# Designing a minibinder for a Cytophagales pentapeptide repeat protein

The target was a pentapeptide repeat-containing protein from Cytophagales, possibly just one domain of it.

Target sequence: MSKEYIDDQVFENIDFRLNPLPIGEYSDCQFSKCSFENCNLSGITFADCEFTECDMSNAILGDTSFKTVLFRGCKMFGLQFNNCREFLLEMNFIQCTLNYSTLHGLNLTKTLFKHCDCLEVDFDGANLSRAVFEETNLKGAIFNNTNLTQANLTTANNFSINPANNILKKASFSRFNISGLVNHLDINLK

Starting binder: DEMSEEDEEDLEDVQRNLARLIRKGNFDKFARILAKAVAQLPRRAAEPLLPYAFYLIIEAIRNGNR

Predicted complex (target, then binder):
């Protein structure tokens, strides 16, 4: 199959369930108000792309590459980001709903999650050193064998992170959410 | 010793990306991507990227004189 190279394109209000995005390398492209719901994005490369107000829920990401990608206002339920290619992986999330997605084992160093909902997201084994969880809901998110060195969780909410199973060296918390480090203990906090 | 097929694909992909960034004149991003690629590739796979480091130095000199 011939690989296409698409540069500097704007895709707006497109339902890719009806007109599948061709396999290729998309560079400096913008996707606005598009639907990729349940679409197969395997083998596609997105470099320097921005997705704004897109629905990407349950898309298939086998060897999908996200190189310097920004997701803004996106619905991203049930994505298996762990199947993405790791080389030059770089994603940032603003106002996204990532519920039930998995980021297991990925290098997410310095990743920004700003105003996101990460309900039951799997971060097991991820490298989140220097990541920022700004005003982000982490209810049910799984942190086991996770590197949170120097991560900023001062405004994160609803997390449960067992310090015995995670690396928290120099991680930042607030007085109002520090209970997330001990709420796995069957204790009463008043 | 030999590059894997995955390393060869990664090298080719980054070379295309760097060439594109040069054509667009985005030298700050070019420098950042070059540094990340060199850090993530095995040493032998990164050697073909050395000419891009010279290009970066030359462009920094030309832009710094402006």

Every structure here, and every gain, loss or tie, was computed rather than measured.

## Candidate 1: R16->Y/K36->R

R16->Y/K36->R was predicted to be beneficial. On the binder's first helix, R16 had paired with target E25 but sat near the like-charged K3. Tyrosine removed that possible repulsion, stayed against target Y5 and hydrogen-bonded to D7. On the second helix, R36 kept lysine's salt bridge to target E90, while also reaching L88 and hydrogen-bonding to the L89 backbone. Either substitution could have helped, and both were carried forward in the new parent.

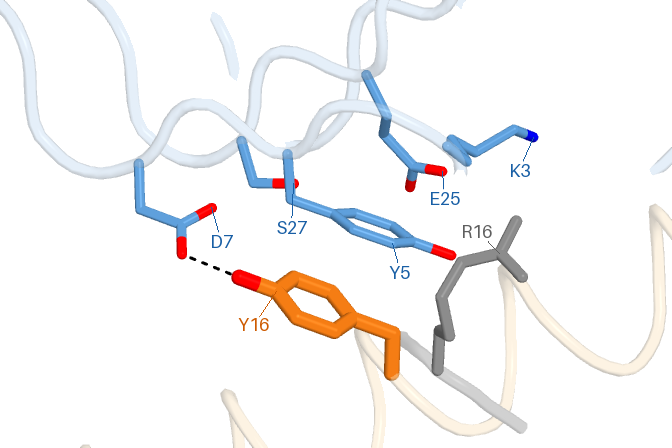
R16->Y near target K3, Y5, D7 and E25, with the old side chain gray, the new one orange and target residues blue. In every panel, a dashed line is a polar contact in that particular model; the text counts only contacts that most of the models share.

## Candidate 2: R20->Y/A37->G

R20->Y/A37->G scored far below the parent. Binder R20, on the first helix, had formed a salt bridge with target D28, which tyrosine replaced with a hydrogen bond. Position 37 only grazed target F87 and L88 before and after, but glycine tends to destabilize helices. Lost charge pairing and a floppier second helix were both plausible costs.

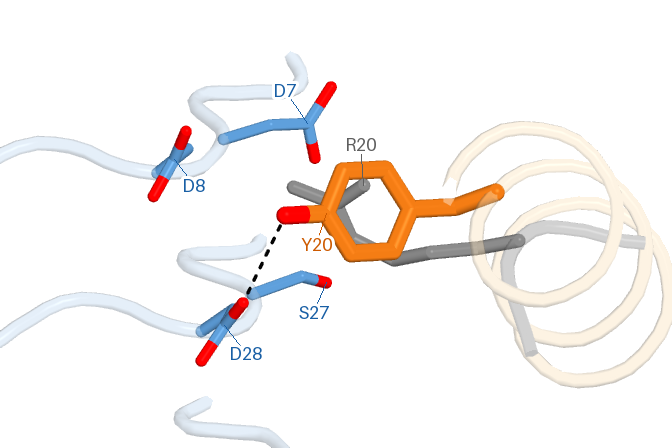
R20->Y beside target D7, D8, S27 and D28.

## Candidate 3: D10->Q/Y16->K

With D10->Q/Y16->K, the binder was predicted to bind worse. Glutamine stayed against target F87 but lacked the charge for D10's salt bridge to R85. Lysine still touched target Y5 but gave up the tyrosine's contact and hydrogen bond with D7. Both first-helix positions lost a polar interaction, so neither could be singled out.

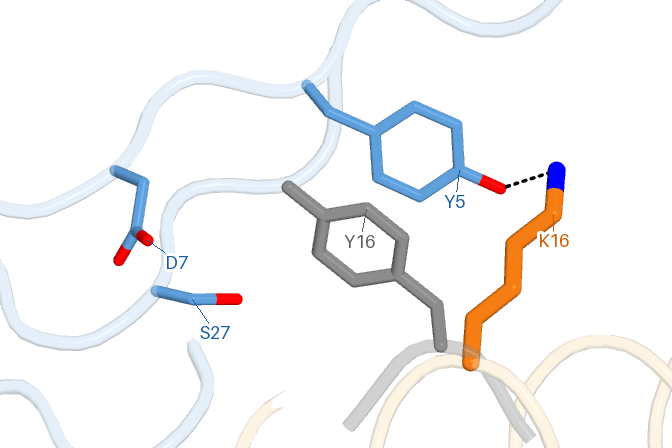
Y16->K with target Y5, D7 and S27.

## Candidate 4: N17->R/K29->M

N17->R/K29->M came out ahead in the prediction. Binder N17 had hydrogen-bonded to target E25, whereas the longer arginine formed a salt bridge with D48 and a hydrogen bond with T68. D48 had previously paired with binder K29, whose methionine replacement merely brushed target T68. In effect, the D48 pairing moved from the second helix to the first, perhaps with better geometry. This design became the parent.

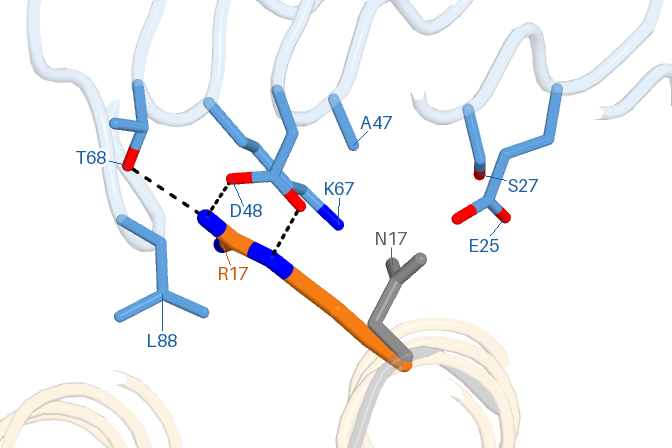
N17->R among target E25, A47, D48, K67 and T68.

## Candidate 5: R20->F/R36->E

R20->F/R36->E was predicted to diminish binding sharply. In this parent, binder R20 formed salt bridges with target D7, D8 and D28, and phenylalanine lay against that acidic cluster without offsetting its charge. Glutamate at 36 lost the contacts with target L88 and L89 and put a negative charge next to E90. Both substitutions looked electrostatically unfavorable.

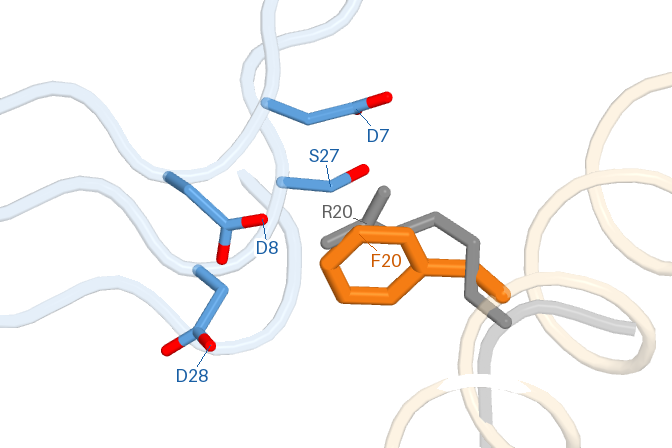
R20->F facing target D7, D8, S27 and D28.

## Candidate 6: R32->M/Q40->E

R32->M/Q40->E scored below the parent. On the binder's second helix, R32 had paired with target E90, while methionine found no lasting partner. E40 preserved glutamine's contacts with target F87 and L88, including the hydrogen bond to the L88 backbone. The missing salt bridge was the more visible explanation, though adding an acid near target E86 may also have hurt.

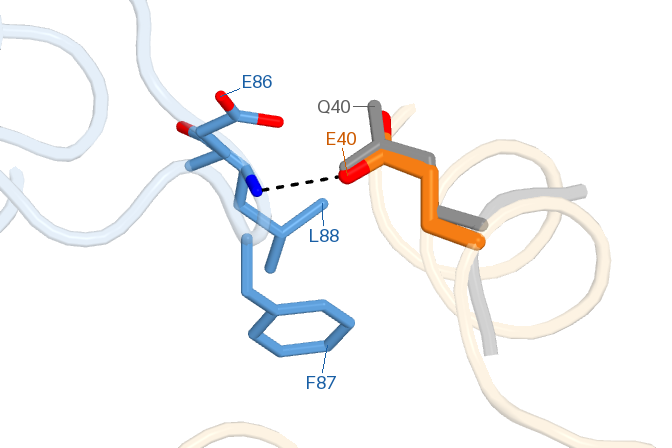
Q40->E next to target E86, F87 and L88.

## Candidate 7: D10->N/Q40->F

The prediction for D10->N/Q40->F was deleterious. Asparagine reduced the binder's salt bridge with target R85 to a hydrogen bond. Phenylalanine rested against target E86 and F87, but its ring could not replace glutamine's hydrogen bond to the L88 backbone. Added nonpolar contacts from binder V14 and A37 apparently did not compensate.

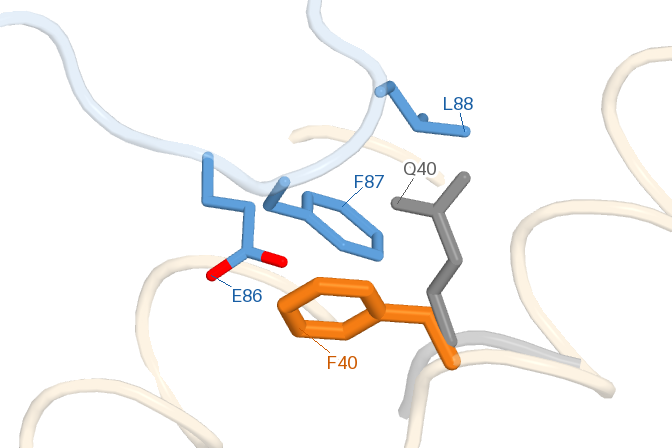
Q40->F alongside target E86, F87 and L88.

## Candidate 8: E9->P/L41->M

E9->P/L41->M came out behind in the prediction. Binder E9 had been only marginally in contact with the target, and M41, in the loop after the second helix, touched target F87 just as leucine had. The direct contacts explained little. Proline may have distorted the first helix, which would fit the loss of the salt bridge between binder E6 and target R85.

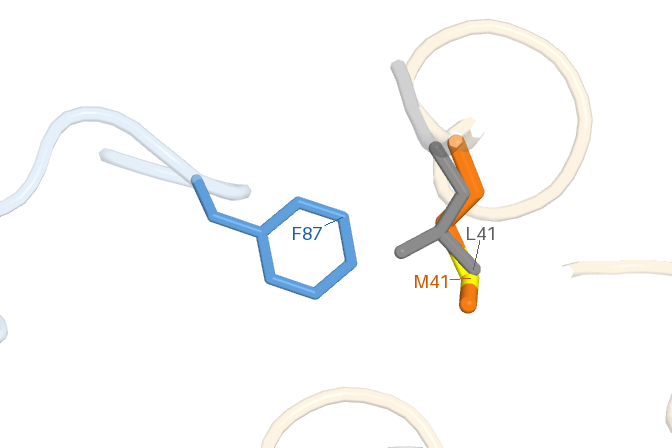
L41->M beside target F87.

## Candidate 9: R17->Y/R36->F

The R17->Y/R36->F design was predicted to bind much worse. Tyrosine fitted against target A47, D48 and K67 and hydrogen-bonded to D48 and T68, but the salt bridge with D48 was gone. Phenylalanine retained only the contact with target L88, losing the E90 pairing and the L89 backbone bond. Aromatic surface seemed a poor exchange for positive charge at one or both sites.

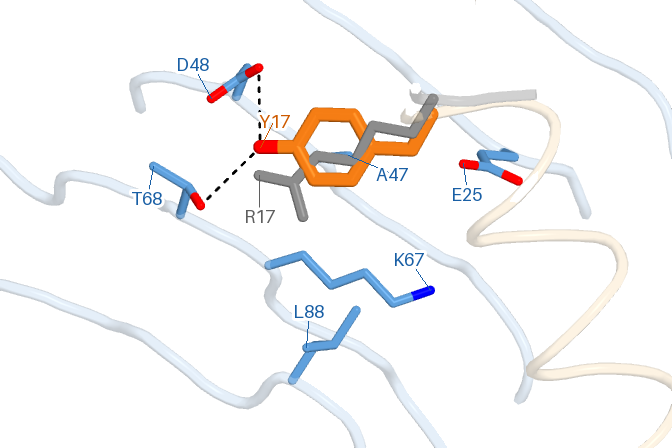
R17->Y surrounded by target A47, D48, K67 and T68.

## Candidate 10: E6->L/R20->F

E6->L/R20->F was predicted to be deleterious. Leucine, early in the binder's first helix, lost the salt bridge to target R85, and F20 again left the aspartate cluster without its arginine partner. The drop was smaller than in candidate 5, which shared R20->F, suggesting that R36->E cost more than E6->L.

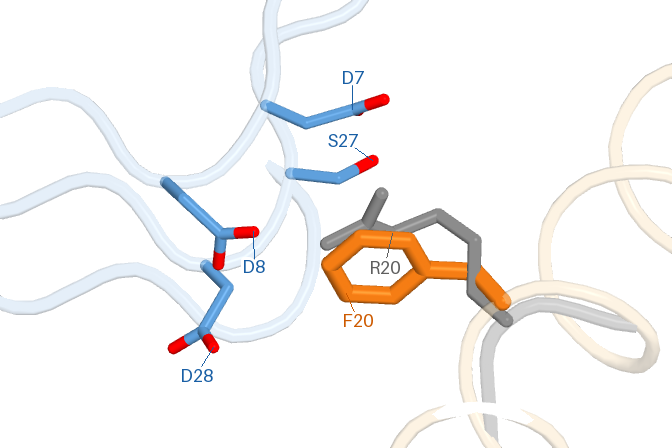
R20->F against target D7, D8, S27 and D28.

## Candidate 11: E6->R/R20->Y

For E6->R/R20->Y, the model gave a score below the parent's. Binder R6 found a salt bridge to target D63, but placed its charge near R85, glutamate's former partner. Y20 hydrogen-bonded to target D28 in place of arginine's salt bridges, and binder K24 lost its pairing with D28 too. The new D63 interaction apparently could not offset these changes.

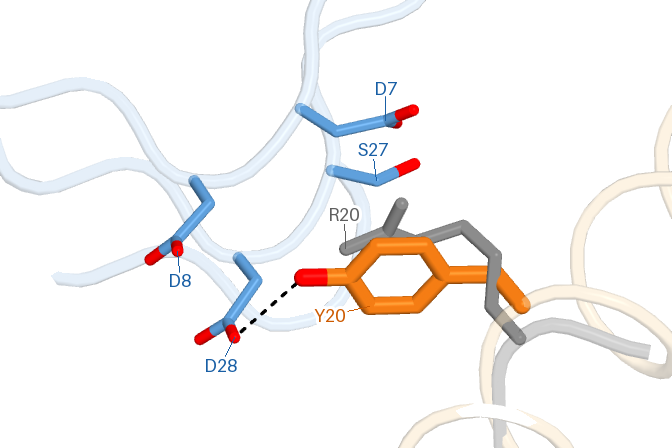
R20->Y with target D7, D8, S27 and D28.

## Candidate 12: R20->M/Q40->M

R20->M/Q40->M was predicted to diminish binding. M20 retained only a contact with target D7, while M40 stayed against target F87 and L88 without the backbone hydrogen bond. Methionine offers a long, flexible chain much as arginine and glutamine do, so the missing polar ends were the likely problem.

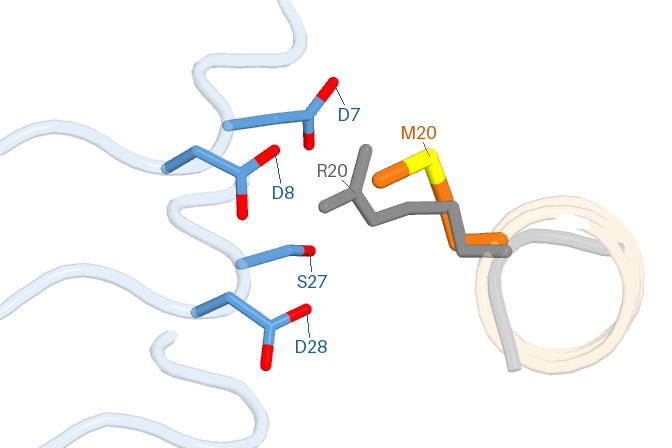
R20->M near target D7, D8, S27 and D28.

## Candidate 13: I33->L/R36->H

I33->L/R36->H fell behind the parent in the prediction. Binder position 33 made only glancing contact with the target as either residue. Histidine, shorter than arginine and mostly neutral, lost the bonds to target E90 and the L89 backbone and scarcely reached L88. That pointed to position 36, although binder R17 also lost its hydrogen bond to target T68.

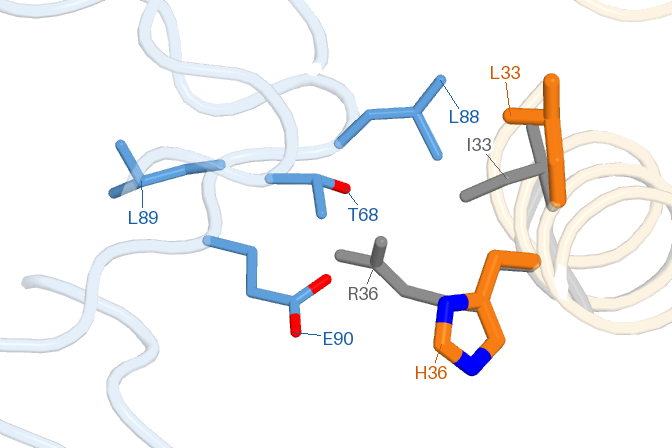
I33->L/R36->H with target T68, L88, L89 and E90.

## Candidate 14: K24->N/M29->Q

K24->N/M29->Q was predicted to be roughly neutral, and the parent was kept. Asparagine gave up binder K24's salt bridges with target D8 and D28, while position 29 remained at the fringe, near target T68. Perhaps binder R20 already served those aspartates well enough. A salt bridge in a model need not contribute much.

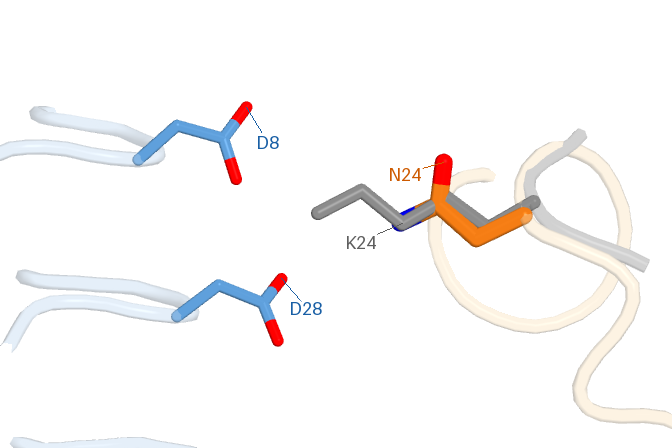
K24->N beside target D8 and D28.

## Candidate 15: Y16->R/R17->Q

Y16->R/R17->Q was predicted to bind worse than the parent. Restoring binder R16 recovered the salt bridge to target E25, but brought back the like charge near K3 and lost the hydrogen bond to D7. Q17 offered target D48 only a hydrogen bond and no longer bonded to T68. The result agreed with candidates 1 and 4, without separating the two positions.

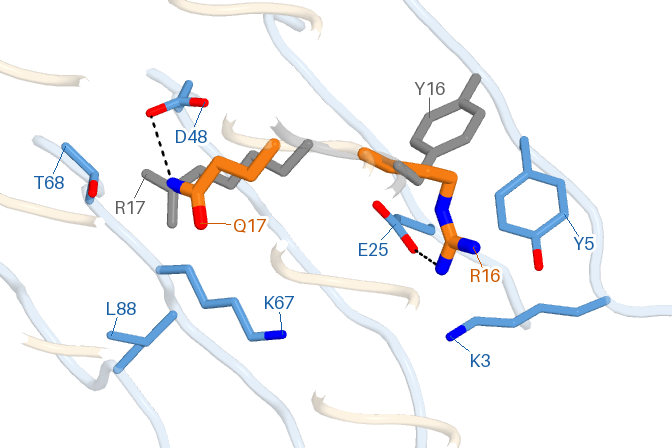
Y16->R/R17->Q among target K3, Y5, E25, D48 and T68.

## The final design

Candidate 4 was the best overall, carrying R16->Y/N17->R/K29->M/K36->R. It scored above the starting binder, and its interface was predicted with confidence.

Final sequence: DEMSEEDEEDLEDVQYRLARLIRKGNFDMFARILARAVAQLPRRAAEPLLPYAFYLIIEAIRNGNR

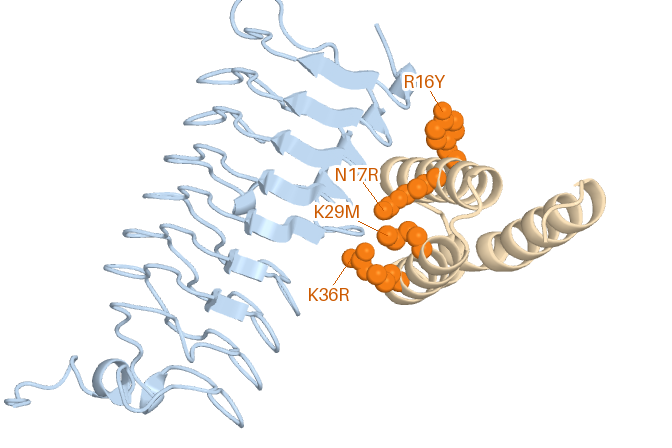
The whole final complex, with the target pale blue, the binder pale orange and the side chains that differ from the start as orange spheres.

## What this target wants from a binder

Substitutions always came in pairs, so preferences at single positions remain inferences. The predictions favored arginines facing the target's acids: binder R20 at D7, D8 and D28, R17 at D48, and R32 and R36 at E90. Every candidate that replaced one of them fell behind, whereas binder K24 appeared dispensable.

Facing the target's basic residues, the favored design used acids, with binder E6 and D10 at R85 and D13 at K3 and K67. At binder position 16, tyrosine against target Y5 and D7 appeared preferable to arginine or lysine. Binder V14, Q40 and L41 covered target F87, and Q40 added a hydrogen bond to the L88 backbone that nonpolar replacements could not make.

The predictions argued against trading these charged or polar side chains for hydrophobic bulk, placing an acid beside target E90 or a base beside R85, and putting proline or glycine within the binder's helices.